The target is a DUF2441 domain-containing protein from Bacillus. The site of interest combines a helical face, the end of a strand and several loops, and the binder is a 112-residue nanobody.

Target sequence: MDKIYHIRNTAIHNEMKQGEIIQCGQELNPFMAPYYKDDMYFSSNQAHLIRLLGYYWHFARETAFEEVRKESFPSLPSRHKCLFATSEEGLRYWIEEFNHPKYQVAEIQVAGEVFKGDASFVNGQGLSLNTVKQKAERYWNGESLDNSKIEYLIDGEVQIVKILNEKDIKQLLKLN

Starting nanobody: EVQLVESGGGLVQAGGSLRLSCVASGIPFNIYGMAWYRQPPGNERDWVATIYGSETNYADSVKGRFTVSRDNAKNTLYLQMNSLEPEDTATYYCWDDFDKIWGQGTLVTVSS

Predicted starting complex, target first:
Amino acid sequence: MDKIYHIRNTAIHNEMKQGEIIQCGQELNPFMAPYYKDDMYFSSNQAHLIRLLGYYWHFARETAFEEVRKESFPSLPSRHKCLFATSEEGLRYWIEEFNHPKYQVAEIQVAGEVFKGDASFVNGQGLSLNTVKQKAERYWNGESLDNSKIEYLIDGEVQIVKILNEKDIKQLLKLN
Amino acid sequence: EVQLVESGGGLVQAGGSLRLSCVASGIPFNIYGMAWYRQPPGNERDWVATIYGSETNYADSVKGRFTVSRDNAKNTLYLQMNSLEPEDTATYYCWDDFDKIWGQGTLVTVSS
């Protein structure tokens, strides 16, 4: 079995511990929680406004993906409630994409539902709703375009098997 | 342009208290993923406390002594530090996870 990894933003969340058990799939995950719970402030500052536009575009996209899931793939894990993970091949892309100033990588084991998605279908900005829903259909059908962008959506019980140290991460990313 | 400004640092005797503030300059900031870090002299930045939505979390070394809070009307994040110890001596930074920016820091020195 190929190993799967979870990346946690420890710049704002507590560190993981080896042997820790995480239950996921029933409550909003930290990725989606802000969209439901927090009002955002607006300003005329251009850089802030551009980031805010990206924030709400991501929310609209995630809403469209969930609508397609509910209508056509209801047994698959929800992106709103899952725990996200990736493969060894995907680690470099996701570490760079998240760009967290502090993070942990953990090898995990799962008892529950796992969906293998390709984030190539999730990417993009300024897309029409029809285009987004077409990409969502392909995503939920399990199409694969780029193995470096694999994400696992997990609904169930996750055990933290091993917390990777800096040397382990460098070896997996083939960095000096 | 957009920056976080910490204030309230200074010299305090062990057992004393300080309140740090972090204010966004130039824009209102969104207070759903912010944290306090500290960098002791000659060391790396260590996580201190986080506020994420309505939830707060603390490093074990500061639990019960430090409190993170916010005032949305003032766009200000606070760190109330009580029962200060010499080991708390550090430059304290705030981190805004939405804008991905650090503040410039405020120095806290705790004398014995």

Numbering is sequential along each chain, not an antibody scheme. Every structure and outcome here comes from computational prediction, not from an assay. Each step changes the parent sequence, meaning the best design so far, and only improvements are carried forward.

## Step 1: P28L/W95D

The P28L/W95D variant is predicted to bind less tightly than the parent sequence. Binder Pro28 only grazes target His48, while framework Trp95 rests on target Pro101. Aspartate would be a poor substitute for that broad ring, but the variant has no reliable pose to confirm the cause.

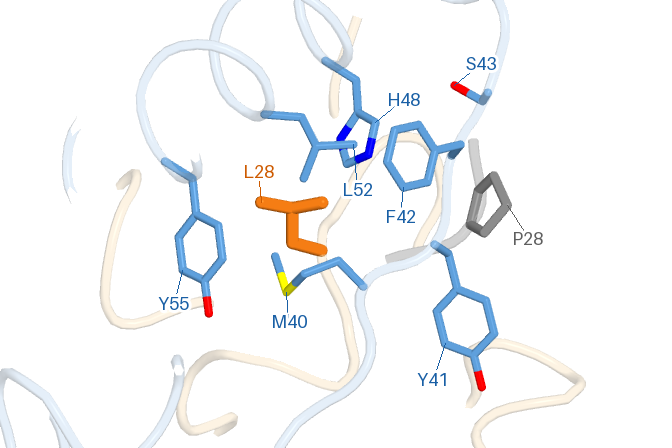
P28L overlaid on the parent's pose, old side chain gray and new orange, with target residues including His48 and Tyr55 in blue. Only one of the repeated predictions is pictured each time, with dashes for its possible hydrogen bonds; the text follows the consensus of the predictions, so the two can differ.

## Step 2: I27H/D97I/D99Q

The I27H/D97I/D99Q variant is one to drop, with weaker computed binding. In the parent, Ile27 brushes target His48, Asp97 hydrogen-bonds to target Asn9, and Asp99 forms a salt bridge with target Arg51. The variant cannot be placed with confidence, though losing both carboxylates plausibly hurts.

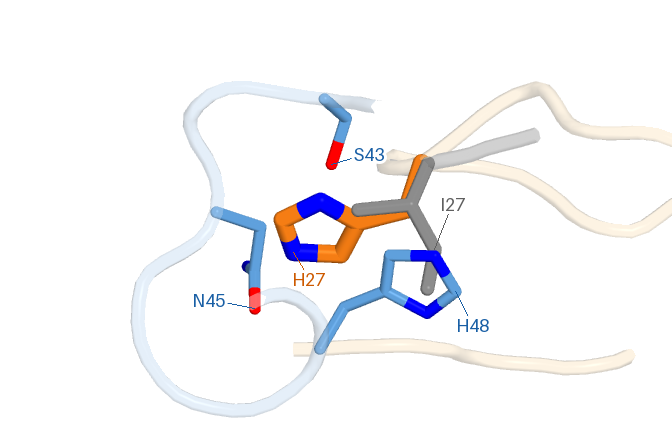
I27H overlaid on the parent's pose, with target Ser43, Asn45 and His48.

## Step 3: Y32F/Y52I/F98Y

With Y32F/Y52I/F98Y applied, predicted binding goes up. Binder Phe32 still meets target Tyr55, now joined by binder Tyr98 and Pro28. Of the old tyrosine's contacts, binder Ile52 keeps only target Ile12, so fuller packing around Tyr55 may outweigh that loss. All three changes are kept.

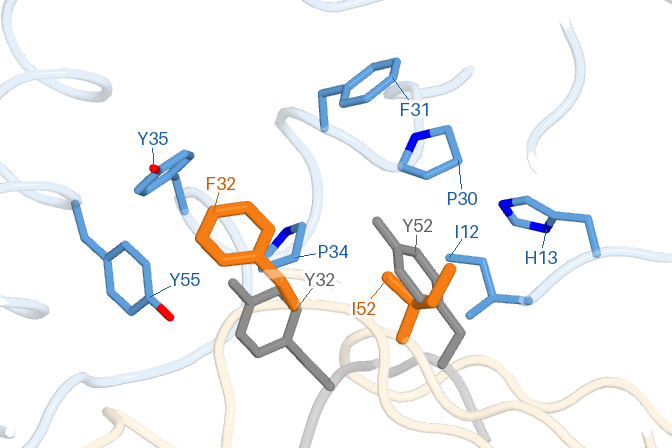
Y52I and Y32F, with target Ile12, His13, Pro34 and Tyr55.

## Step 4: I27Q/F32W

The computed binding verdict on I27Q/F32W is roughly steady. Binder Gln27 touches target Ala47 and hydrogen-bonds to Arg51, and CDR2 gains polar contacts. However, binder Trp32 and Pro28 both let go of target Tyr55. The trade appears to cancel out, and the parent stays.

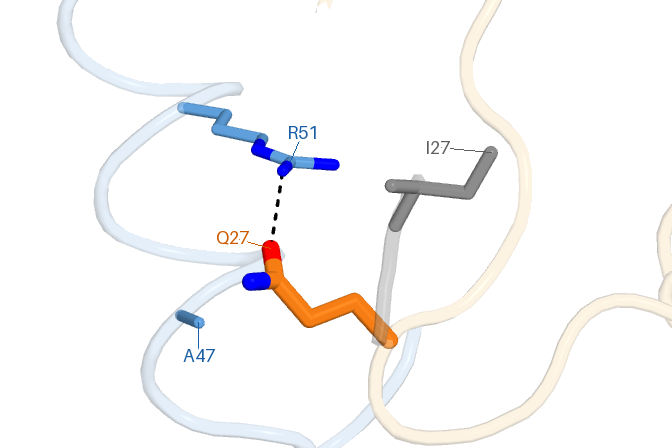
I27Q with target Ala47 and Arg51, the parent overlaid on the new pose.

## Step 5: N30I/I31F

The N30I/I31F variant is modelled to bind about as tightly as the parent sequence. Binder Ile30 gives up a hydrogen bond and settles against target Arg51, Leu52 and Tyr55, exactly the contacts binder Pro28 loses. Binder Phe31 only skims target Met40. Packing seems to move rather than grow, and neither change is kept.

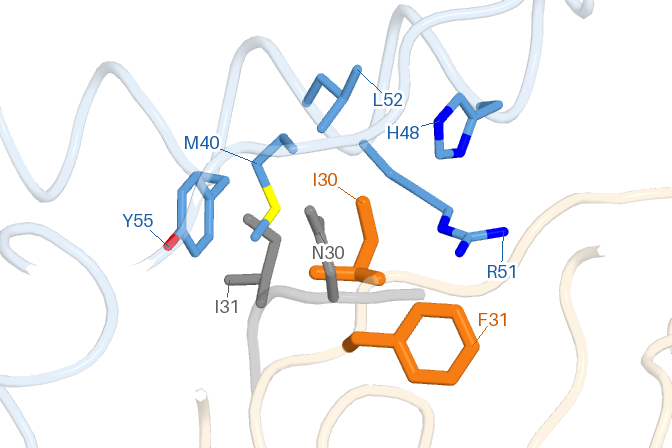
N30I and I31F with target Met40, Arg51, Leu52 and Tyr55, the parent overlaid on the new pose.

## Step 6: P28L/T50A

The P28L/T50A variant is a keeper, predicted to bind better. Binder Leu28 lies against target Met40, Leu52 and Tyr55, a greasy patch that suits leucine. Binder Ala50 still touches target Ile12 but loses the bond to its backbone, which binder Asn57 now supplies. Either change could be behind the gain.

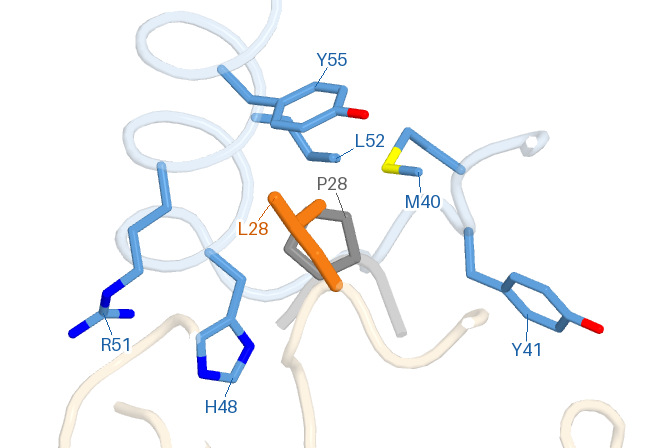
P28L with target Met40, Leu52 and Tyr55.

## Step 7: F32W/D97Y/D99G

Apply F32W/D97Y/D99G and predicted binding falls sharply. No trustworthy pose emerges. As in step 2, the binder loses the aspartates that engage target Asn9 and Arg51. They are likelier culprits than Trp32, which was tolerated in step 4.

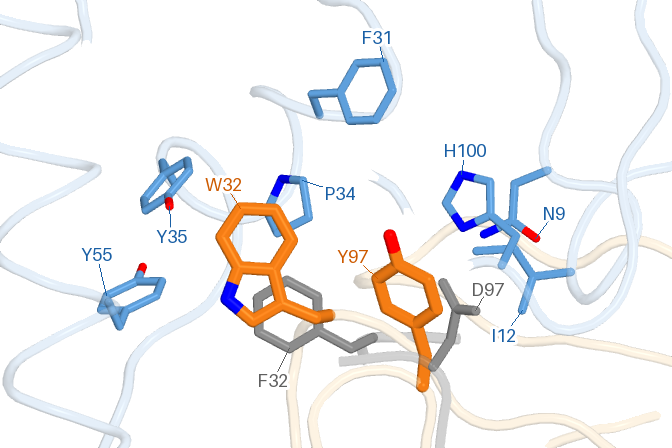
F32W and D97Y, with target Asn9, Ile12 and Tyr55.

## Step 8: F29S/F32L/N57S

For F29S/F32L/N57S, the verdict is worse computed binding. Binder position 29 has no stable contact to lose. Binder Leu32, however, fails to hold target Tyr55 as the phenyl ring did, and the shorter Ser57 drops the hydrogen bond to target Ile12's backbone. Both losses may contribute.

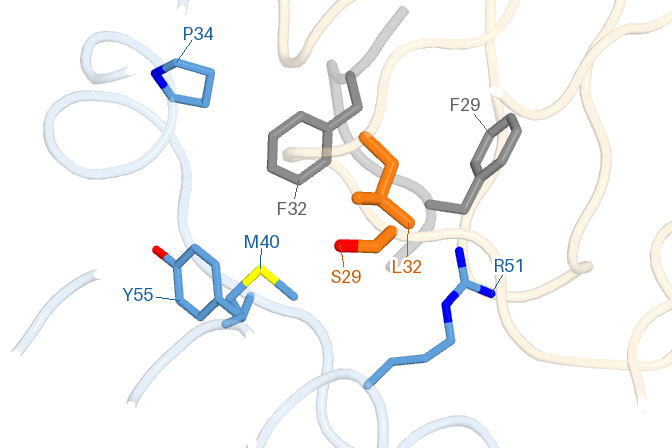
F32L and F29S, with target Met40, Arg51 and Tyr55.

## Step 9: G26R/A50G/K100N

The G26R/A50G/K100N variant is expected to bind less tightly than the parent sequence. Binder Arg26 reaches target Asn45, but Gly50, lacking a side chain, hardly meets target Ile12. Replacing binder Lys100 swaps hydrogen bonds to the target's His100 and Phe98 backbone for bonding to its Asn99 backbone. The new contacts apparently do not compensate.

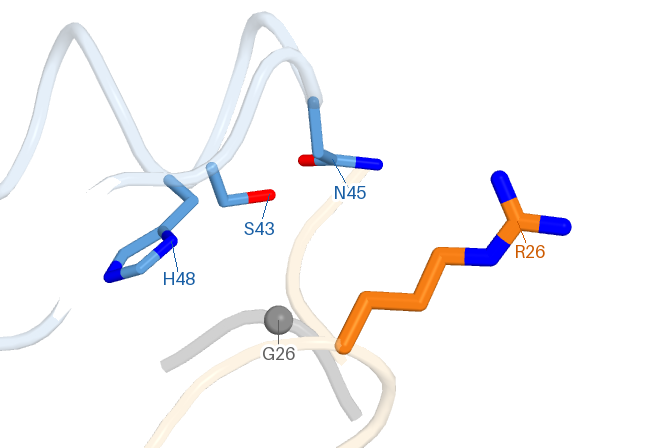
G26R with target Ser43, Asn45 and His48.

## Step 10: L28I/G33P/Y98W

The L28I/G33P/Y98W variant is dropped, as its modelled binding is worse. Binder Pro33 gains packing against target Ile12, but binder positions 28, 32 and 98 all lose target Tyr55. Uncovering that ring is a reasonable explanation, although no single change can be blamed.

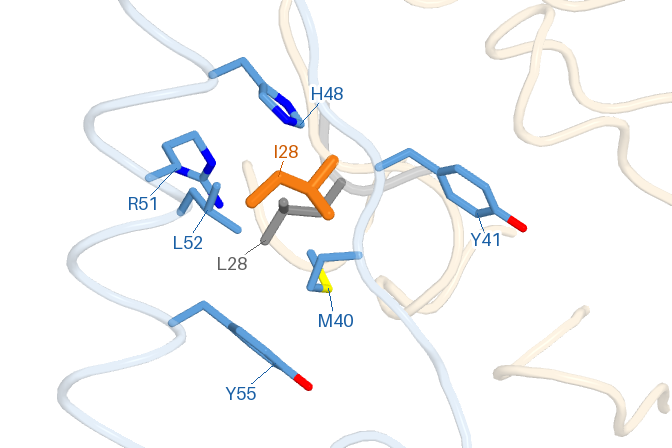
L28I with target His48, Arg51, Leu52 and Tyr55.

## Step 11: F29S/I31V

When F29S/I31V is applied, predicted binding rises. Binder Ile31 leaned on target Asp38, whereas the smaller Val31 sits against target Met40 and Tyr55, more natural partners for a hydrocarbon side chain. Binder position 29 has no lasting contact either way, but could act through loop shape. Both changes join the parent sequence.

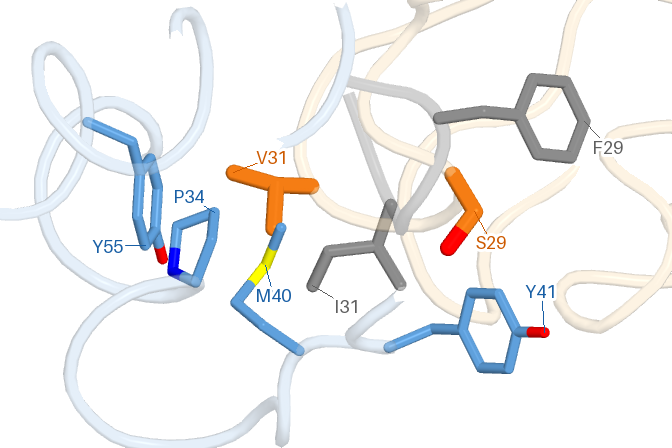
I31V and F29S with target Met40 and Tyr55, the parent overlaid on the new pose.

## Step 12: I52L/D97S

The predicted binding verdict on I52L/D97S is much worse. Binder position 52 moves from target His13 to Ile12 and Pro34. Binder Ser97 holds neither target Asn9 nor Ile12, and binder Lys100 loses its bond to target His100. A loosened CDR3 seems the likelier cause.

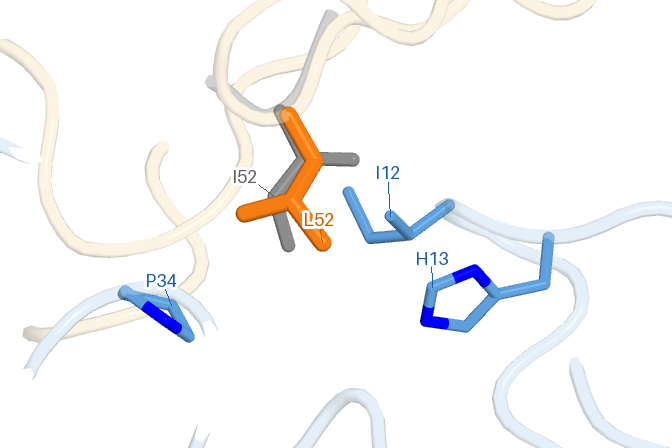
I52L with target Ile12, His13 and Pro34.

## Step 13: L28P/V31I/F32Y

The L28P/V31I/F32Y variant is computed to bind far less tightly than the parent sequence. All three changes restore starting residues. Binder Ile31 keeps valine's partners, but Pro28 gives up target Met40 and Tyr55, and binder Tyr32 only grazes that ring. This again suggests the hydrophobic patch matters.

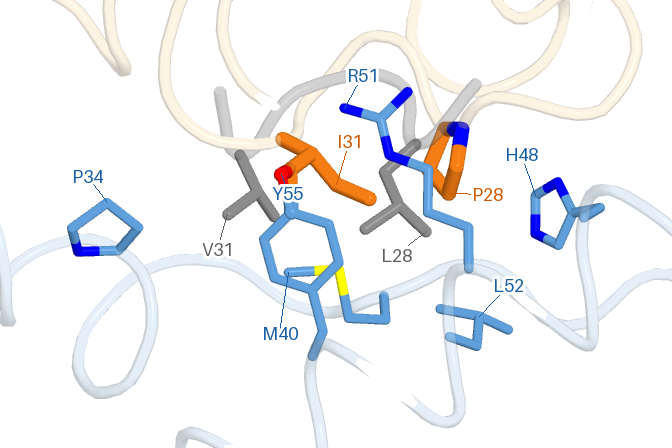
L28P and V31I, with target Met40, Leu52 and Tyr55.

## Step 14: L28F/S29R/D97E

The L28F/S29R/D97E variant is one to discard, with far weaker predicted binding. Binder Phe28, perhaps too bulky, leaves leucine's patch, although Arg29 picks up target Met40. Binder Glu97 preserves aspartate's contacts, yet the bond from binder Lys100 to target His100 disappears, so the longer acid may also carry a cost.

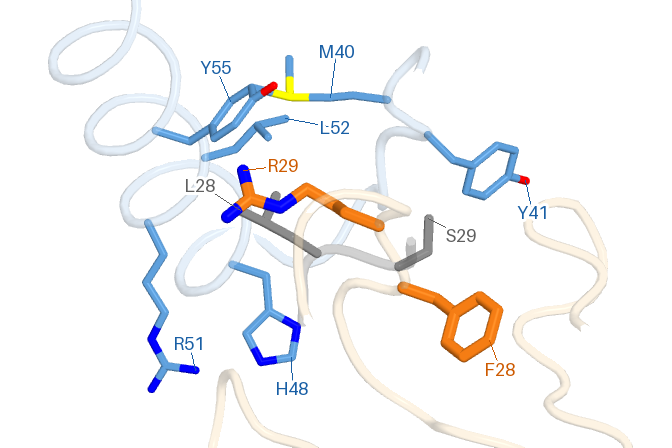
L28F and S29R, with target Met40, Tyr41 and Tyr55.

## Step 15: G26R/N30W/G33S

With G26R/N30W/G33S in place, modelled binding drops steeply. The binder loses hydrogen bonds from its Gly26 backbone to target Arg51 and from its Asn30 to target Asp39's backbone. Binder Trp30 finds target Tyr41 and His48, and Ser33 meets target Ile12. But the pose shifts, and binder Leu28 comes off target Met40 and Leu52, probably a poor exchange.

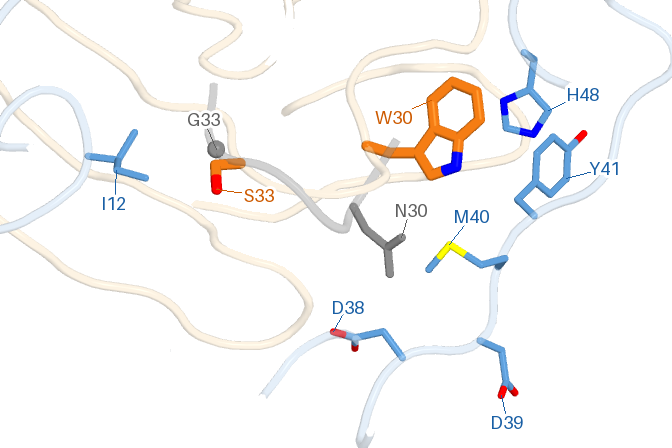
N30W and G33S, with target Ile12, Asp39, Tyr41 and His48.

## Step 16: G33P/A50T/N57K

For G33P/A50T/N57K, the verdict is improved predicted binding. Binder Pro33 rests on target Ile12, Thr50 hydrogen-bonds to target Ala11's backbone, and the long Lys57 reaches the backbone of target Thr10 and His13. Hydroxyl and amine groups suit such exposed loop backbone. Meanwhile, binder Phe32 takes over target Met40 and Arg51 from binder Leu28. The three changes share the credit and are carried forward.

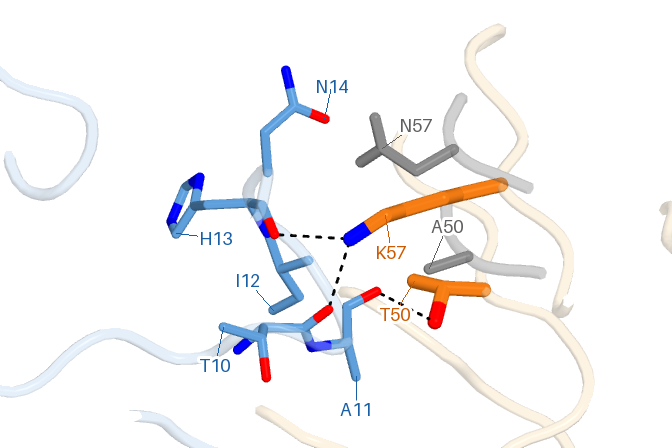
N57K and A50T, with target Thr10 through Asn14.

## Step 17: G26Q/D96K

The G26Q/D96K variant is predicted to bind much less tightly than the parent sequence. Binder Asp96 forms a salt bridge with target Arg51, and lysine puts a positive charge there instead. Binder Tyr98 also loses target Tyr55. Repulsion probably outweighs what binder Gln26 gains with target His48 and Arg51.

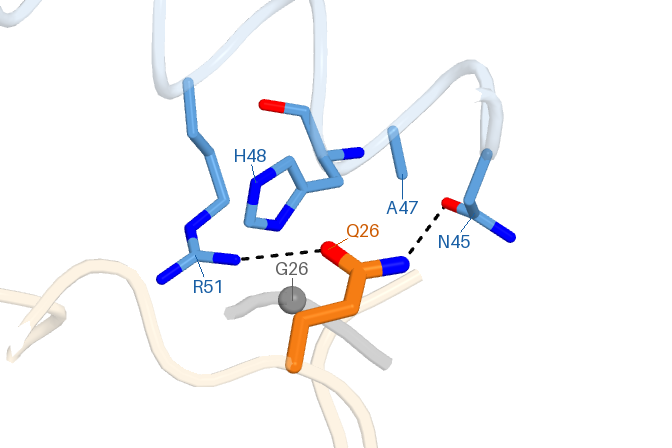
G26Q with target His48 and Arg51.

## Step 18: N30S/V31I/K57N

The N30S/V31I/K57N variant is set aside, its computed binding far worse. Binder Ser30 bonds to target Asp39's backbone and binder Ile31 remains well packed, but Asn57 has no stable hold on the target loop that lysine gripped. The pose shifts and framework contacts rearrange, possibly because that anchor is gone.

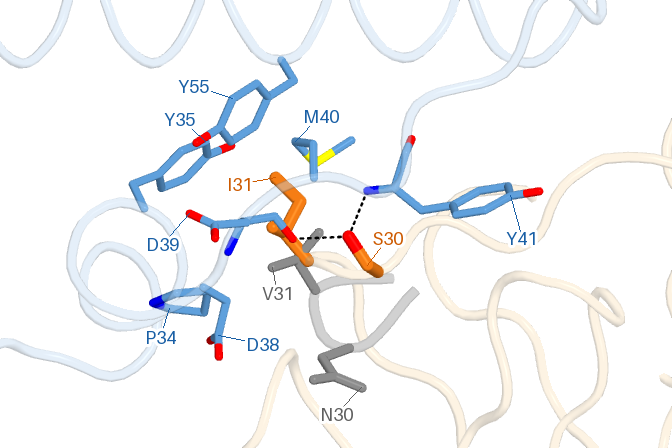
V31I and N30S, with target Pro34, Asp39, Met40 and Tyr55.

## What this target wants

The best design comes from step 16 and is predicted to bind far better than the start, with a confidently modelled interface. It carries P28L/F29S/I31V/Y32F/G33P/Y52I/N57K/F98Y, with position 50 back at threonine.

Final nanobody: EVQLVESGGGLVQAGGSLRLSCVASGILSNVFPMAWYRQPPGNERDWVATIIGSETKYADSVKGRFTVSRDNAKNTLYLQMNSLEPEDTATYYCWDDYDKIWGQGTLVTVSS

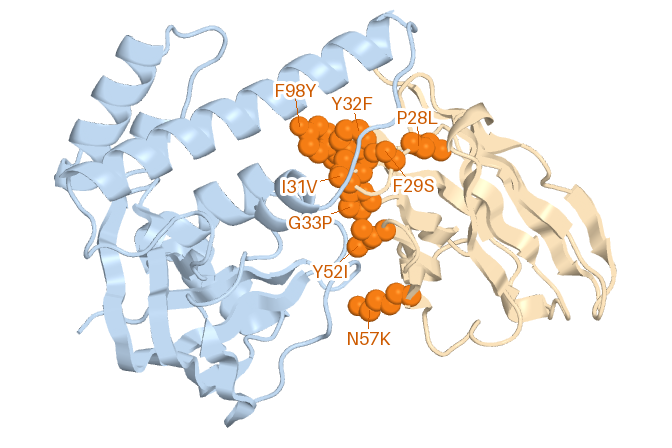
The final complex, target pale blue and binder pale orange, with side chains that differ from the start as orange spheres.

Because changes came in groups, preferences at single positions are inferences. Around target Met40 and Tyr55, the predictions favor hydrophobic cover from a compact Val31 and aromatic Phe32 and Tyr98. Binder Leu28 covers this patch in earlier parents but is less involved by the end.

Along target Thr10 to His13, they favor hydrogen-bond donors, binder Thr50 and Lys57, with nonpolar Pro33 and Ile52 against target Ile12. The binder's aromatic Tyr37, Trp95 and Trp102 cover target Pro101.

In CDR3, they favor Asp96 and Asp99 beside target Arg51, Asp97 at target Asn9, and Lys100 at target His100. They argue against replacing binder Asp97, even with glutamate, placing a positive charge at binder position 96, or making changes that uncover target Tyr55.